The target was large ribosomal subunit protein eL31 from Thermoprotei, or possibly one domain of it, and the binder was a nanobody (VHH).

Target sequence: MATKEKEEKSVSVVVIPLRKAYYVPRPKRANKAVKLVREYVQRHFKVDEVKISNDLNEFIWSRNREKPPRRVKVSVRIIEEEESKIAIVSLAGETPS

Starting nanobody: QVQLVESGGGLVQAGGSLRLSCAASGRTSRDDTFGWFRQAPGKEREIVGAILGDYDGEYYADSVRGRVTISRDYAQNTVYLQMNSLKPEDTAVYYCAAADSDGFVIFDDEKYYDYWGQGTQVTVSS

Modelled complex:
């Protein structure tokens, strides 16, 4: 809150469909799922950079790299530093903060 | 492809409880996201809460947190909104909305919900 007024919602709870990760060969599916998360968030929140938290990354990879989740509920927090917009994406709990 | 019909609205005294129902028909999936929105007189439509498919995940607006519960009955293909400790400020038209399981959804942004019911009026008297 130091550098720039944020929009009325600083954290958004989002569902991201990951079924398109299954369009690639089995060994590549988890990596594709992570790419889909970045692409959706970057496009819909219009940010310069997307950082995926360790808990989300582990959730996607540790469920079996060949069988990533078909959709994921995440929290997206937007941070503006000077002239850069960064989205931090983590697994959503029941109560976003 | 999906039709939503709300019911259960009405007049209730402050402090009372009410359960709204949203009967879904047409092509539905266990993974569909359902949301309840409301629009009070003179205000923009706002999220009340949402339930994410058959995930163990629910979302509630801060203004109703602790007073509402969303649940889904897959056998009857019906989504419920249980509202307790109702206040006059809860007076609004309540809408059920749904998003396909293939869709990107921001829970509190109505533009991401593809299907909408006609709404049911809830009036909370003092």
């Amino acid at each position: 809150m130091a550098t720039k007024e944020k929009e009325e919602k600083s954290v958004s709870v989002v569902v991201i469909p990951l079924r398109k990760a299954y369009y690639v060969p089995r060994p590549k599916r988890a990596n594709k799922a992570v790419k889909l998360v970045r692409e959706y968030v970057q496009r819909h929140f219009k940010v310069d950079e997307v950082k995926i938290s360790n808990d989300l990354n582990e959730f996607i990879w540790s469920r079996n790299r060949e069988k990533p989740p078909r959709r994921v509920k995440v929290s997206v927090r937007i941070i503006e530093e000077e002239e850069s917009k960064i989205a931090i994406v983590s697994l959503a709990g029941e109560t976003p903060s | 492809q999906v039709q939503l019909v709300e019911s259960g609205g009405g007049l209730v005294q402050a402090g009372g409880s009410l359960r709204l129902s949203c009967a879904a028909s047409g092509r539905t999936s266990r993974d569909d996201t359902f949301g309840w929105f409301r629009q009070a007189p003179g205000k923009e439509r706002e999220i009340v809460g949402a339930i994410l498919g058959d995930y163990d995940g629910e979302y509630y607006a801060d203004s109703v947190r602790g007073r509402v519960t969303i649940s889904r009955d897959y056998a009857q293909n019906t989504v419920y909104l249980q509202m307790n400790s109702l206040k006059p400020e809860d007076t609004a038209v309540y809408y059920c909305a749904a998003a396909d399981s293939d869709g990107f959804v921001i829970f509190d942004d109505e533009k991401y919900y593809d299907y909408w019911g006609q709404g049911t009026q809830v009036t909370v008297s003092s």

The site comprised target strand residues S12–P17 and R71–K73, together with the helical residues R19, Y40, H44 and F45. Numbering ran sequentially along each chain and followed no antibody scheme. In each round, one binder residue was swapped in the best design so far, called the reference. All structures and outcomes reflected a prediction model's reading of the interface, not laboratory measurements.

## Round 1: S101A

Binder S101, in CDR3, only grazed target P17, R19 and R71. Predicted binding was improved by S101A, which entered the reference. The alanine merely brushed target R71, so the contacts did not explain the gain.

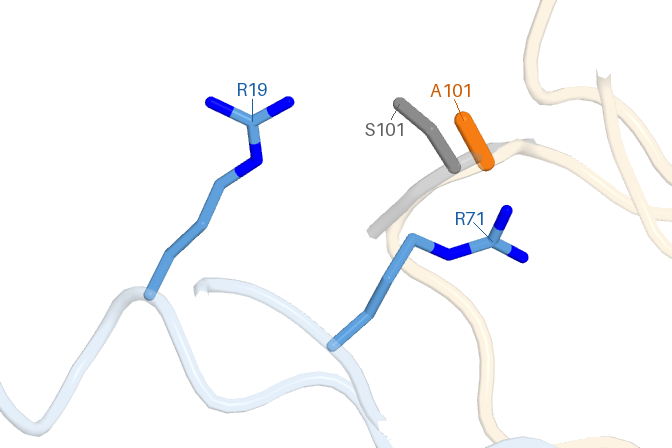
S101A beside target R19 and R71, with the old side chain gray, the new one orange and target residues blue. Only one of the repeated predictions is pictured each time, with dashes for its possible hydrogen bonds; the discussion ignores those that don't recur across predictions.

## Round 2: F104L

Leucine replaced CDR3 residue F104, whose ring lay against target V14, I16, Y40 and H44. The variant greatly underperformed in silico and was dropped. It could not be placed reliably on the target, perhaps because leucine lacked the broad, flat surface that had bridged strand and helix.

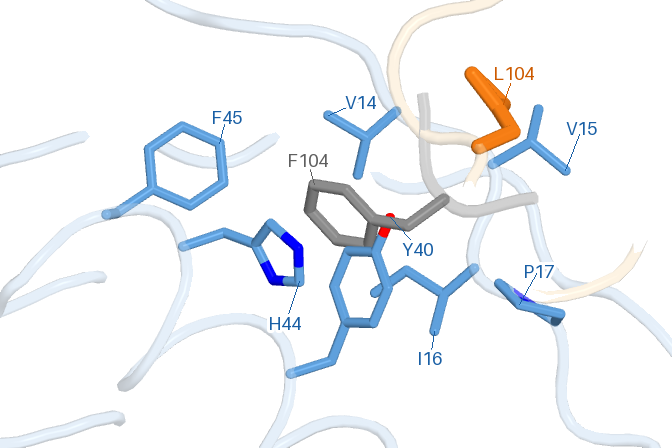
F104L among target V14, I16, Y40 and H44.

## Round 3: L52N

In CDR2, L52 rested against target V15 and K73. With L52N, predicted binding was sharply reduced, and leucine was kept. No dependable binding geometry emerged. A polar amide was probably a poor partner for valine and the hydrocarbon stem of lysine.

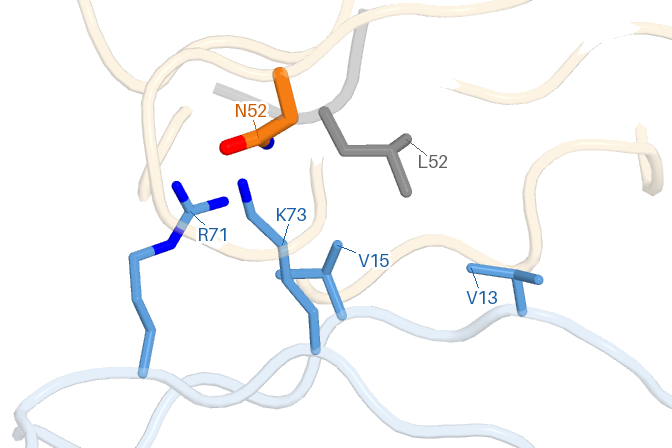
L52N superposed on the earlier pose, with target V13, V15, R71 and K73.

## Round 4: F104H

F104H put a smaller, polar ring where phenylalanine had met target V14, I16, Y40 and H44. The reference outperformed this variant by a wide margin in silico and was retained. The modelled complex became uncertain, suggesting that aromatic character alone was insufficient for this largely nonpolar patch.

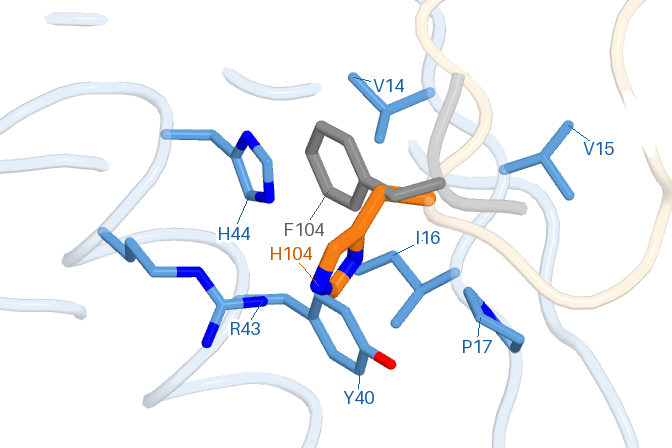
F104H overlaid on the earlier pose, near target V14, I16, Y40 and H44.

## Round 5: D56L

The CDR2 aspartate D56, in marginal contact with target K73, was changed to leucine. Predicted binding was improved, and D56L joined S101A in the reference. L56 lay against target R71 and formed a backbone hydrogen bond to K73, while binder I106 gained contact with target V14. Despite their positive charges, arginine and lysine have long aliphatic stems, and packing along R71 may have offered more than a loosely placed acid.

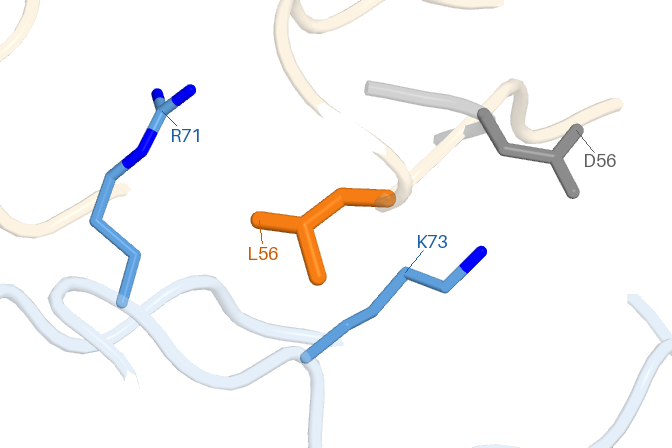
D56L with target R71 and K73, the old binder superposed on the new pose.

## Round 6: V105W

Tryptophan replaced V105, a CDR3 residue hydrogen-bonded to target V15 backbone to backbone. This swap underperformed in silico and was discarded. W105 kept the bond and added packing against target V13, V14 and V15, and binder Y59 gained a hydrogen bond to target K73. However, binder L52 lost target V15, and binder F107 lost target V15 and K73. The bulky indole seemed to displace its neighbors.

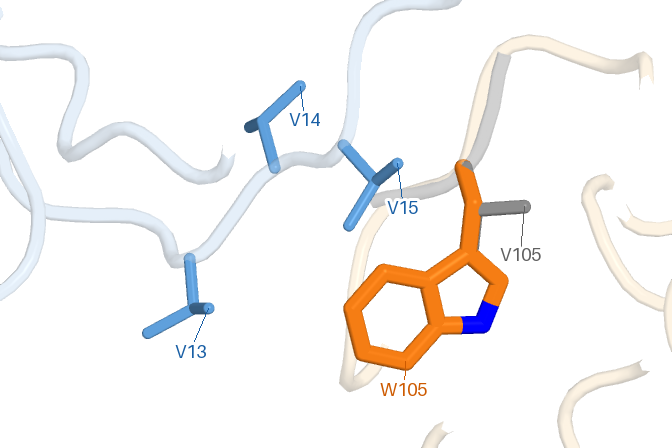
V105W alongside target V13, V14 and V15.

## Round 7: V105L

The same valine, paired through its main chain with target V15, was next exchanged for leucine. Predicted binding was essentially unchanged, so valine stayed. L105 preserved the hydrogen bond without adding packing, consistent with a position that acted mainly through its backbone.

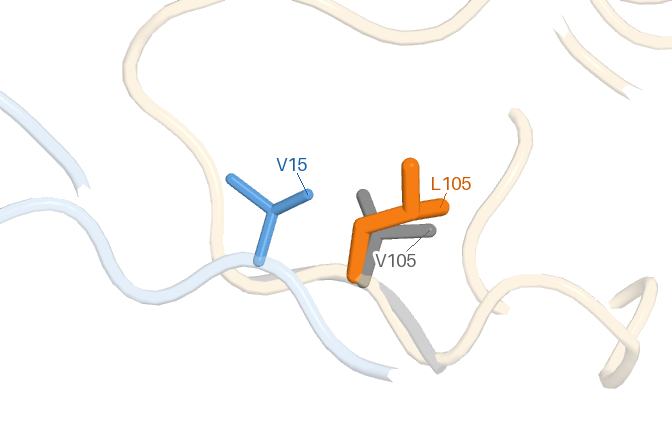
V105L next to target V15.

## Round 8: Y112T

Y112T removed a CDR3 tyrosine that both leaned on target H44 and hydrogen-bonded to it. Predicted binding was strongly reduced, and the swap was rejected. Threonine made no persistent target contact, probably being too short to reach the histidine. Binder F107 also lost its packing against target K73.

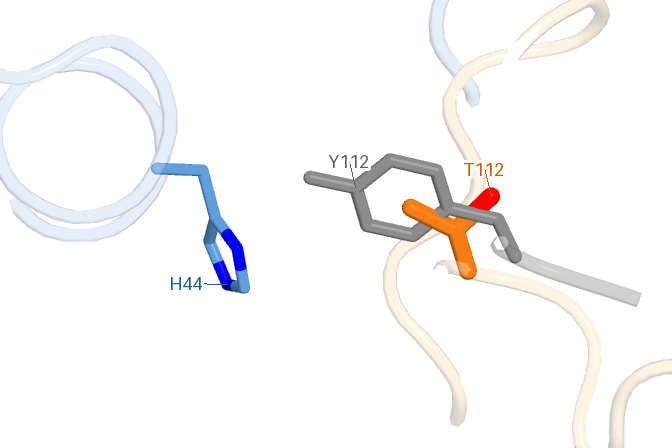
Y112T with target H44.

## Round 9: L52V

Binder L52, by now packed against target V15 alone, was shortened to valine. The variant outperformed the reference in silico, and L52V was carried forward with S101A and D56L. V52 touched the same target residue. A compact nonpolar group may have fitted more easily, although the contacts showed no clear cause.

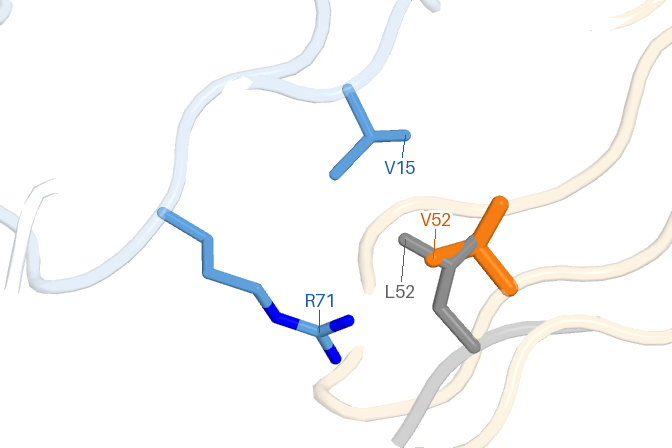
L52V near target V15 and R71.

## Round 10: F107Y

F107Y added a hydroxyl to a CDR3 residue that lay across target V13, V15 and K73 and shared a backbone hydrogen bond with V13. Predicted binding was greatly reduced, leaving the reference as it was. Tyrosine retained all these contacts, so they did not account for the loss. Partial burial of the hydroxyl was one possible cost.

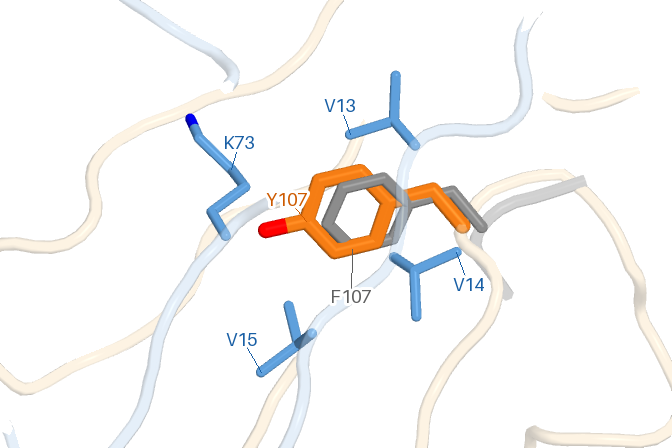
F107Y beside target V13, V14, V15 and K73.

## Round 11: F104I

Isoleucine took the place of binder F104 against target V14, I16, Y40 and H44. In silico, the variant underperformed and was not adopted. I104 still met target V14, I16 and H44 but lost Y40, suggesting incomplete coverage of the patch. Why it fared less poorly than leucine was unclear.

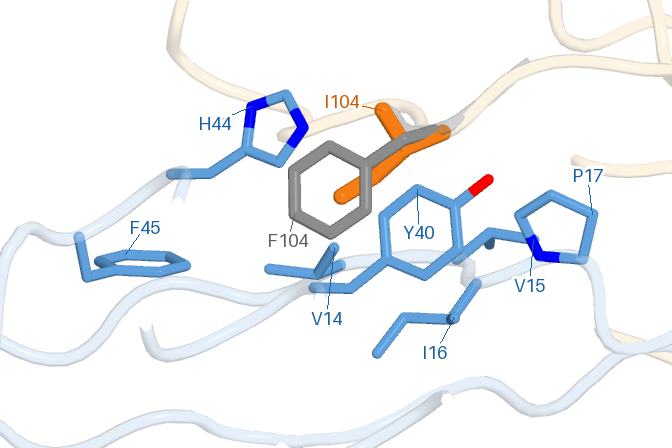
F104I with target V14, I16, Y40 and H44.

## Round 12: F104E

F104E introduced an acid where the ring had contacted target V14, I16, Y40 and H44. A large reduction in predicted binding followed, and phenylalanine remained. The model found no convincing arrangement, plausibly because burying a carboxylate among nonpolar groups was costly.

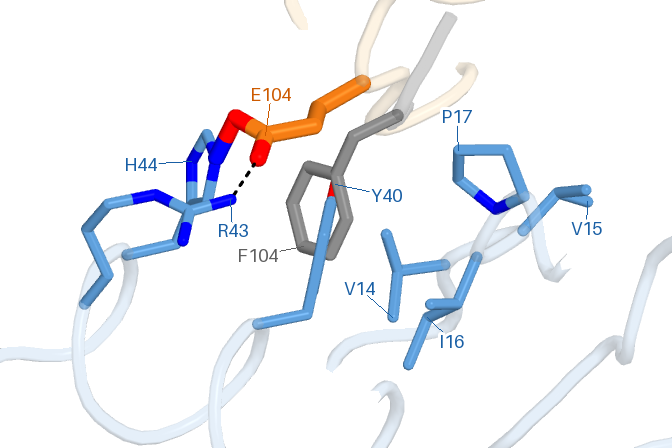
F104E amid target V14, I16, Y40, R43 and H44.

## Round 13: A101M

Binder A101, which at this stage made a backbone hydrogen bond to target R71, was swapped for methionine. Predicted binding was about the same, and alanine was kept. M101 only skimmed target R71, so the longer side chain apparently found nothing useful to engage.

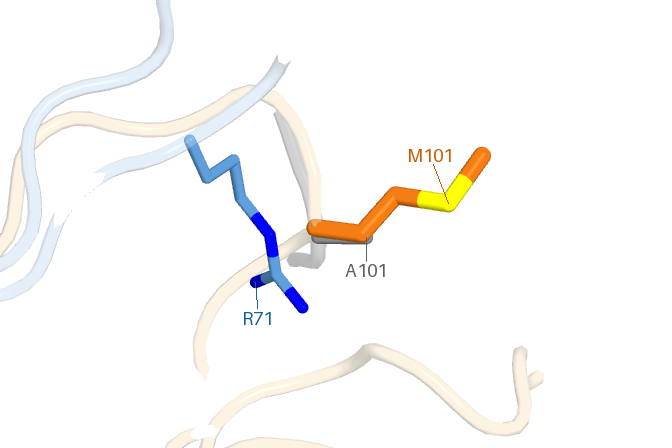
A101M next to target R71.

## Round 14: F107D

Aspartate replaced binder F107, which had paired with the backbone of target V13 and covered V13, V15 and K73. The variant underperformed severely in silico and was set aside. Its placement was unreliable. Any attraction to the lysine probably could not offset the lost nonpolar packing.

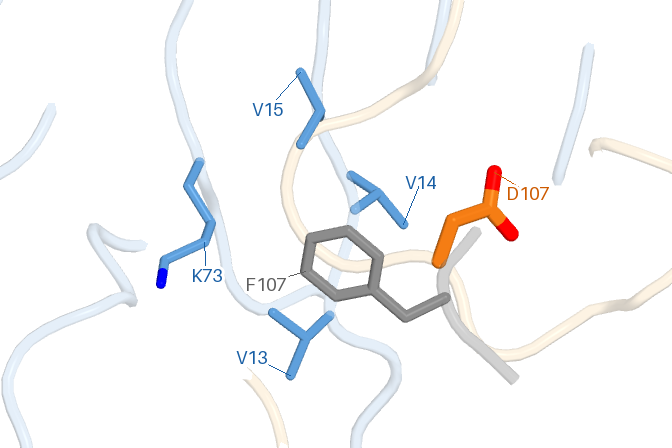
F107D laid onto the earlier pose, with target V13, V14, V15 and K73.

## Round 15: L56E

L56E placed an acid at the CDR2 position that rested on target R71 and made a backbone hydrogen bond to K73. Predicted binding was markedly reduced, so leucine stayed. E56 had no lasting target contact, and a new salt bridge from binder D31 to target R70 did not compensate. Packing appeared to matter more here than complementary charge.

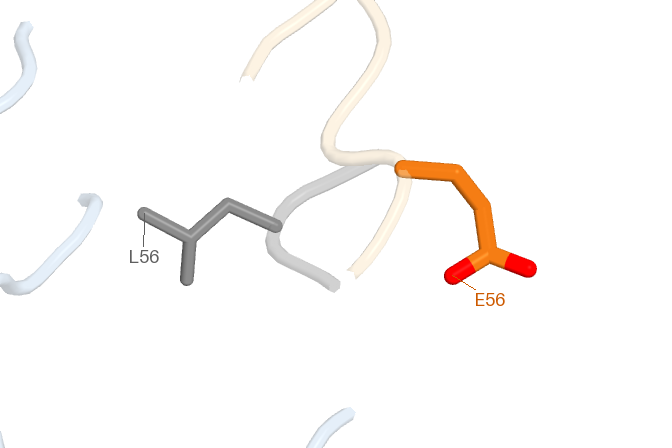
L56E with the old binder overlaid on the new pose and no target residue near enough to draw.

## Round 16: I106T

In CDR3, I106 sat against target V14 and F45 before its exchange for threonine. The reference far outperformed this variant in silico and was kept. T106 retained target V14 but lost F45, probably being too small and polar to link strand and helix.

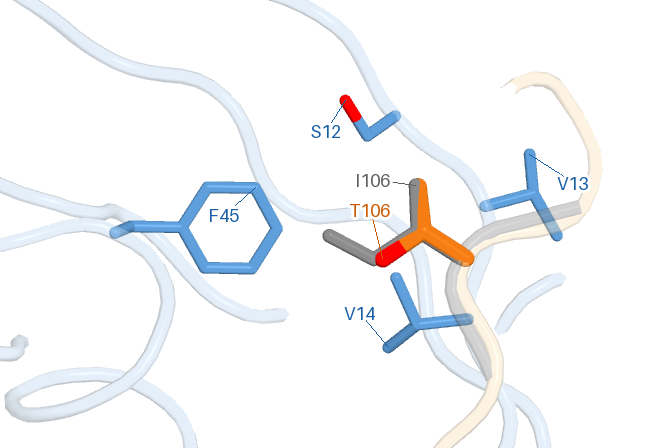
I106T with target S12, V13, V14 and F45.

## Round 17: G103A

G103A added a methyl group to a CDR3 glycine that lightly touched target V15 and P17. It left predicted binding effectively unchanged and was not carried forward. Alanine made the same glancing contacts, suggesting room for a methyl group but little to gain from it.

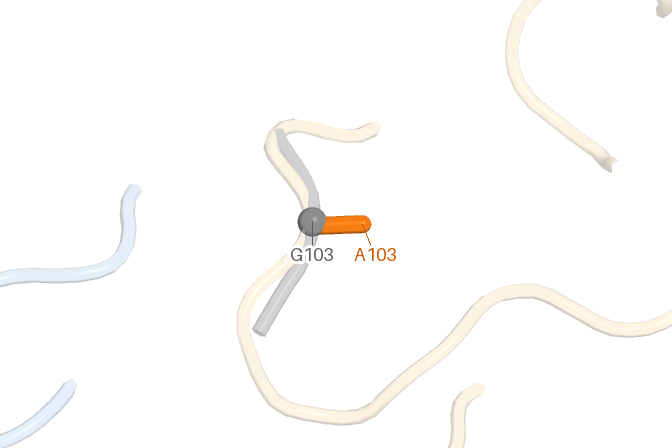
G103A, with no target residue close enough to show.

## Round 18: I106H

Histidine was substituted for binder I106, the partner of target V14 and F45. Predicted binding was much reduced, and isoleucine was retained. Like threonine, H106 contacted only target V14. Since the larger polar residue also lost F45, shape and hydrophobicity seemed more important than size alone.

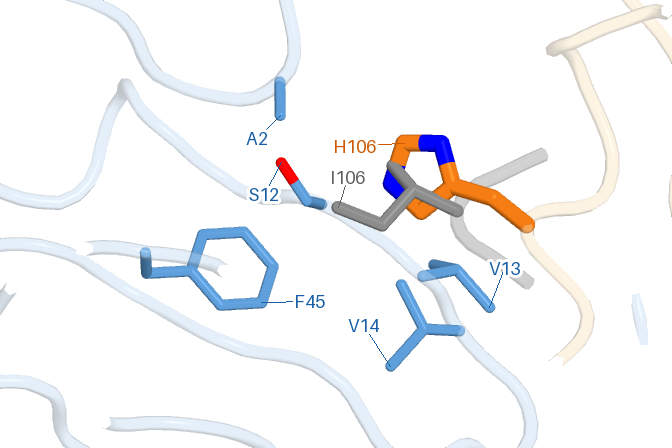
I106H near target S12, V13, V14 and F45.

## Round 19: L56G

L56G removed the side chain from the CDR2 residue that lay along target R71 and formed a backbone hydrogen bond to K73. The variant underperformed heavily in silico and was rejected. Glycine maintained neither contact. This suggested that leucine had contributed more than the removal of a negative charge, although added loop flexibility may also have hurt.

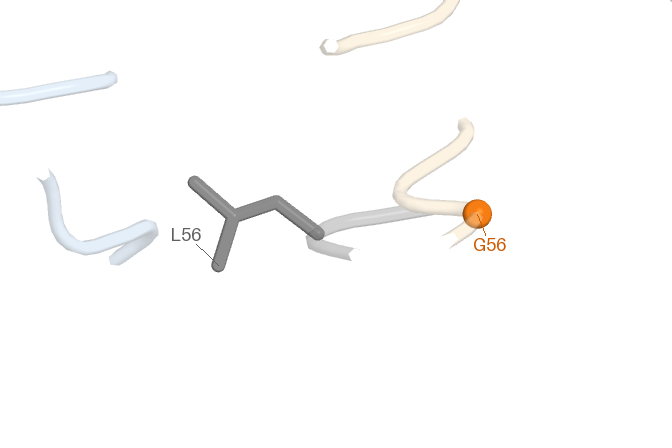
L56G with the old binder superposed on the new pose and no target residue within drawing range.

## Final design and target preferences

The best design was the round 9 reference, carrying L52V, D56L and S101A. It far outperformed the starting nanobody in silico, and its interface was predicted with confidence.

Final nanobody: QVQLVESGGGLVQAGGSLRLSCAASGRTSRDDTFGWFRQAPGKEREIVGAIVGDYLGEYYADSVRGRVTISRDYAQNTVYLQMNSLKPEDTAVYYCAAADADGFVIFDDEKYYDYWGQGTQVTVSS

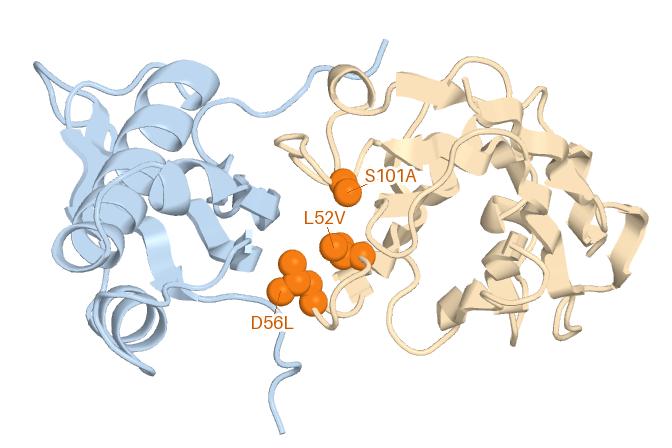
The final complex, with the target pale blue, the binder pale orange and side chains that differ from the start as orange spheres.

The predictions favored a CDR3 that paired its backbone with target V13 and V15, through binder F107 and V105, and surrounded that pairing with nonpolar side chains. Among the residues tried, phenylalanine was preferred at binder 104, spanning target V14, I16, Y40 and H44, and at binder 107, covering target V13, V15 and K73. Binder 106 did best as isoleucine, reaching target F45, and binder 112 as tyrosine, engaging target H44. In CDR2, the predictions favored a compact valine at 52 against target V15 and a leucine at 56 along target R71.

Alanine was preferred to serine at binder 101, while A101M, G103A and V105L made little difference. The salt bridge between binder D102 and target R19 was present in the starting and final designs but was never tested. The predictions disfavored polar or charged replacements at binder 52, 104, 106 and 107, even a single added hydroxyl at 107. They also argued against aliphatic substitutes at 104, an acid or glycine at 56, shortening 112 to threonine, and a bulky tryptophan at 105 that gained contacts at its neighbors' expense.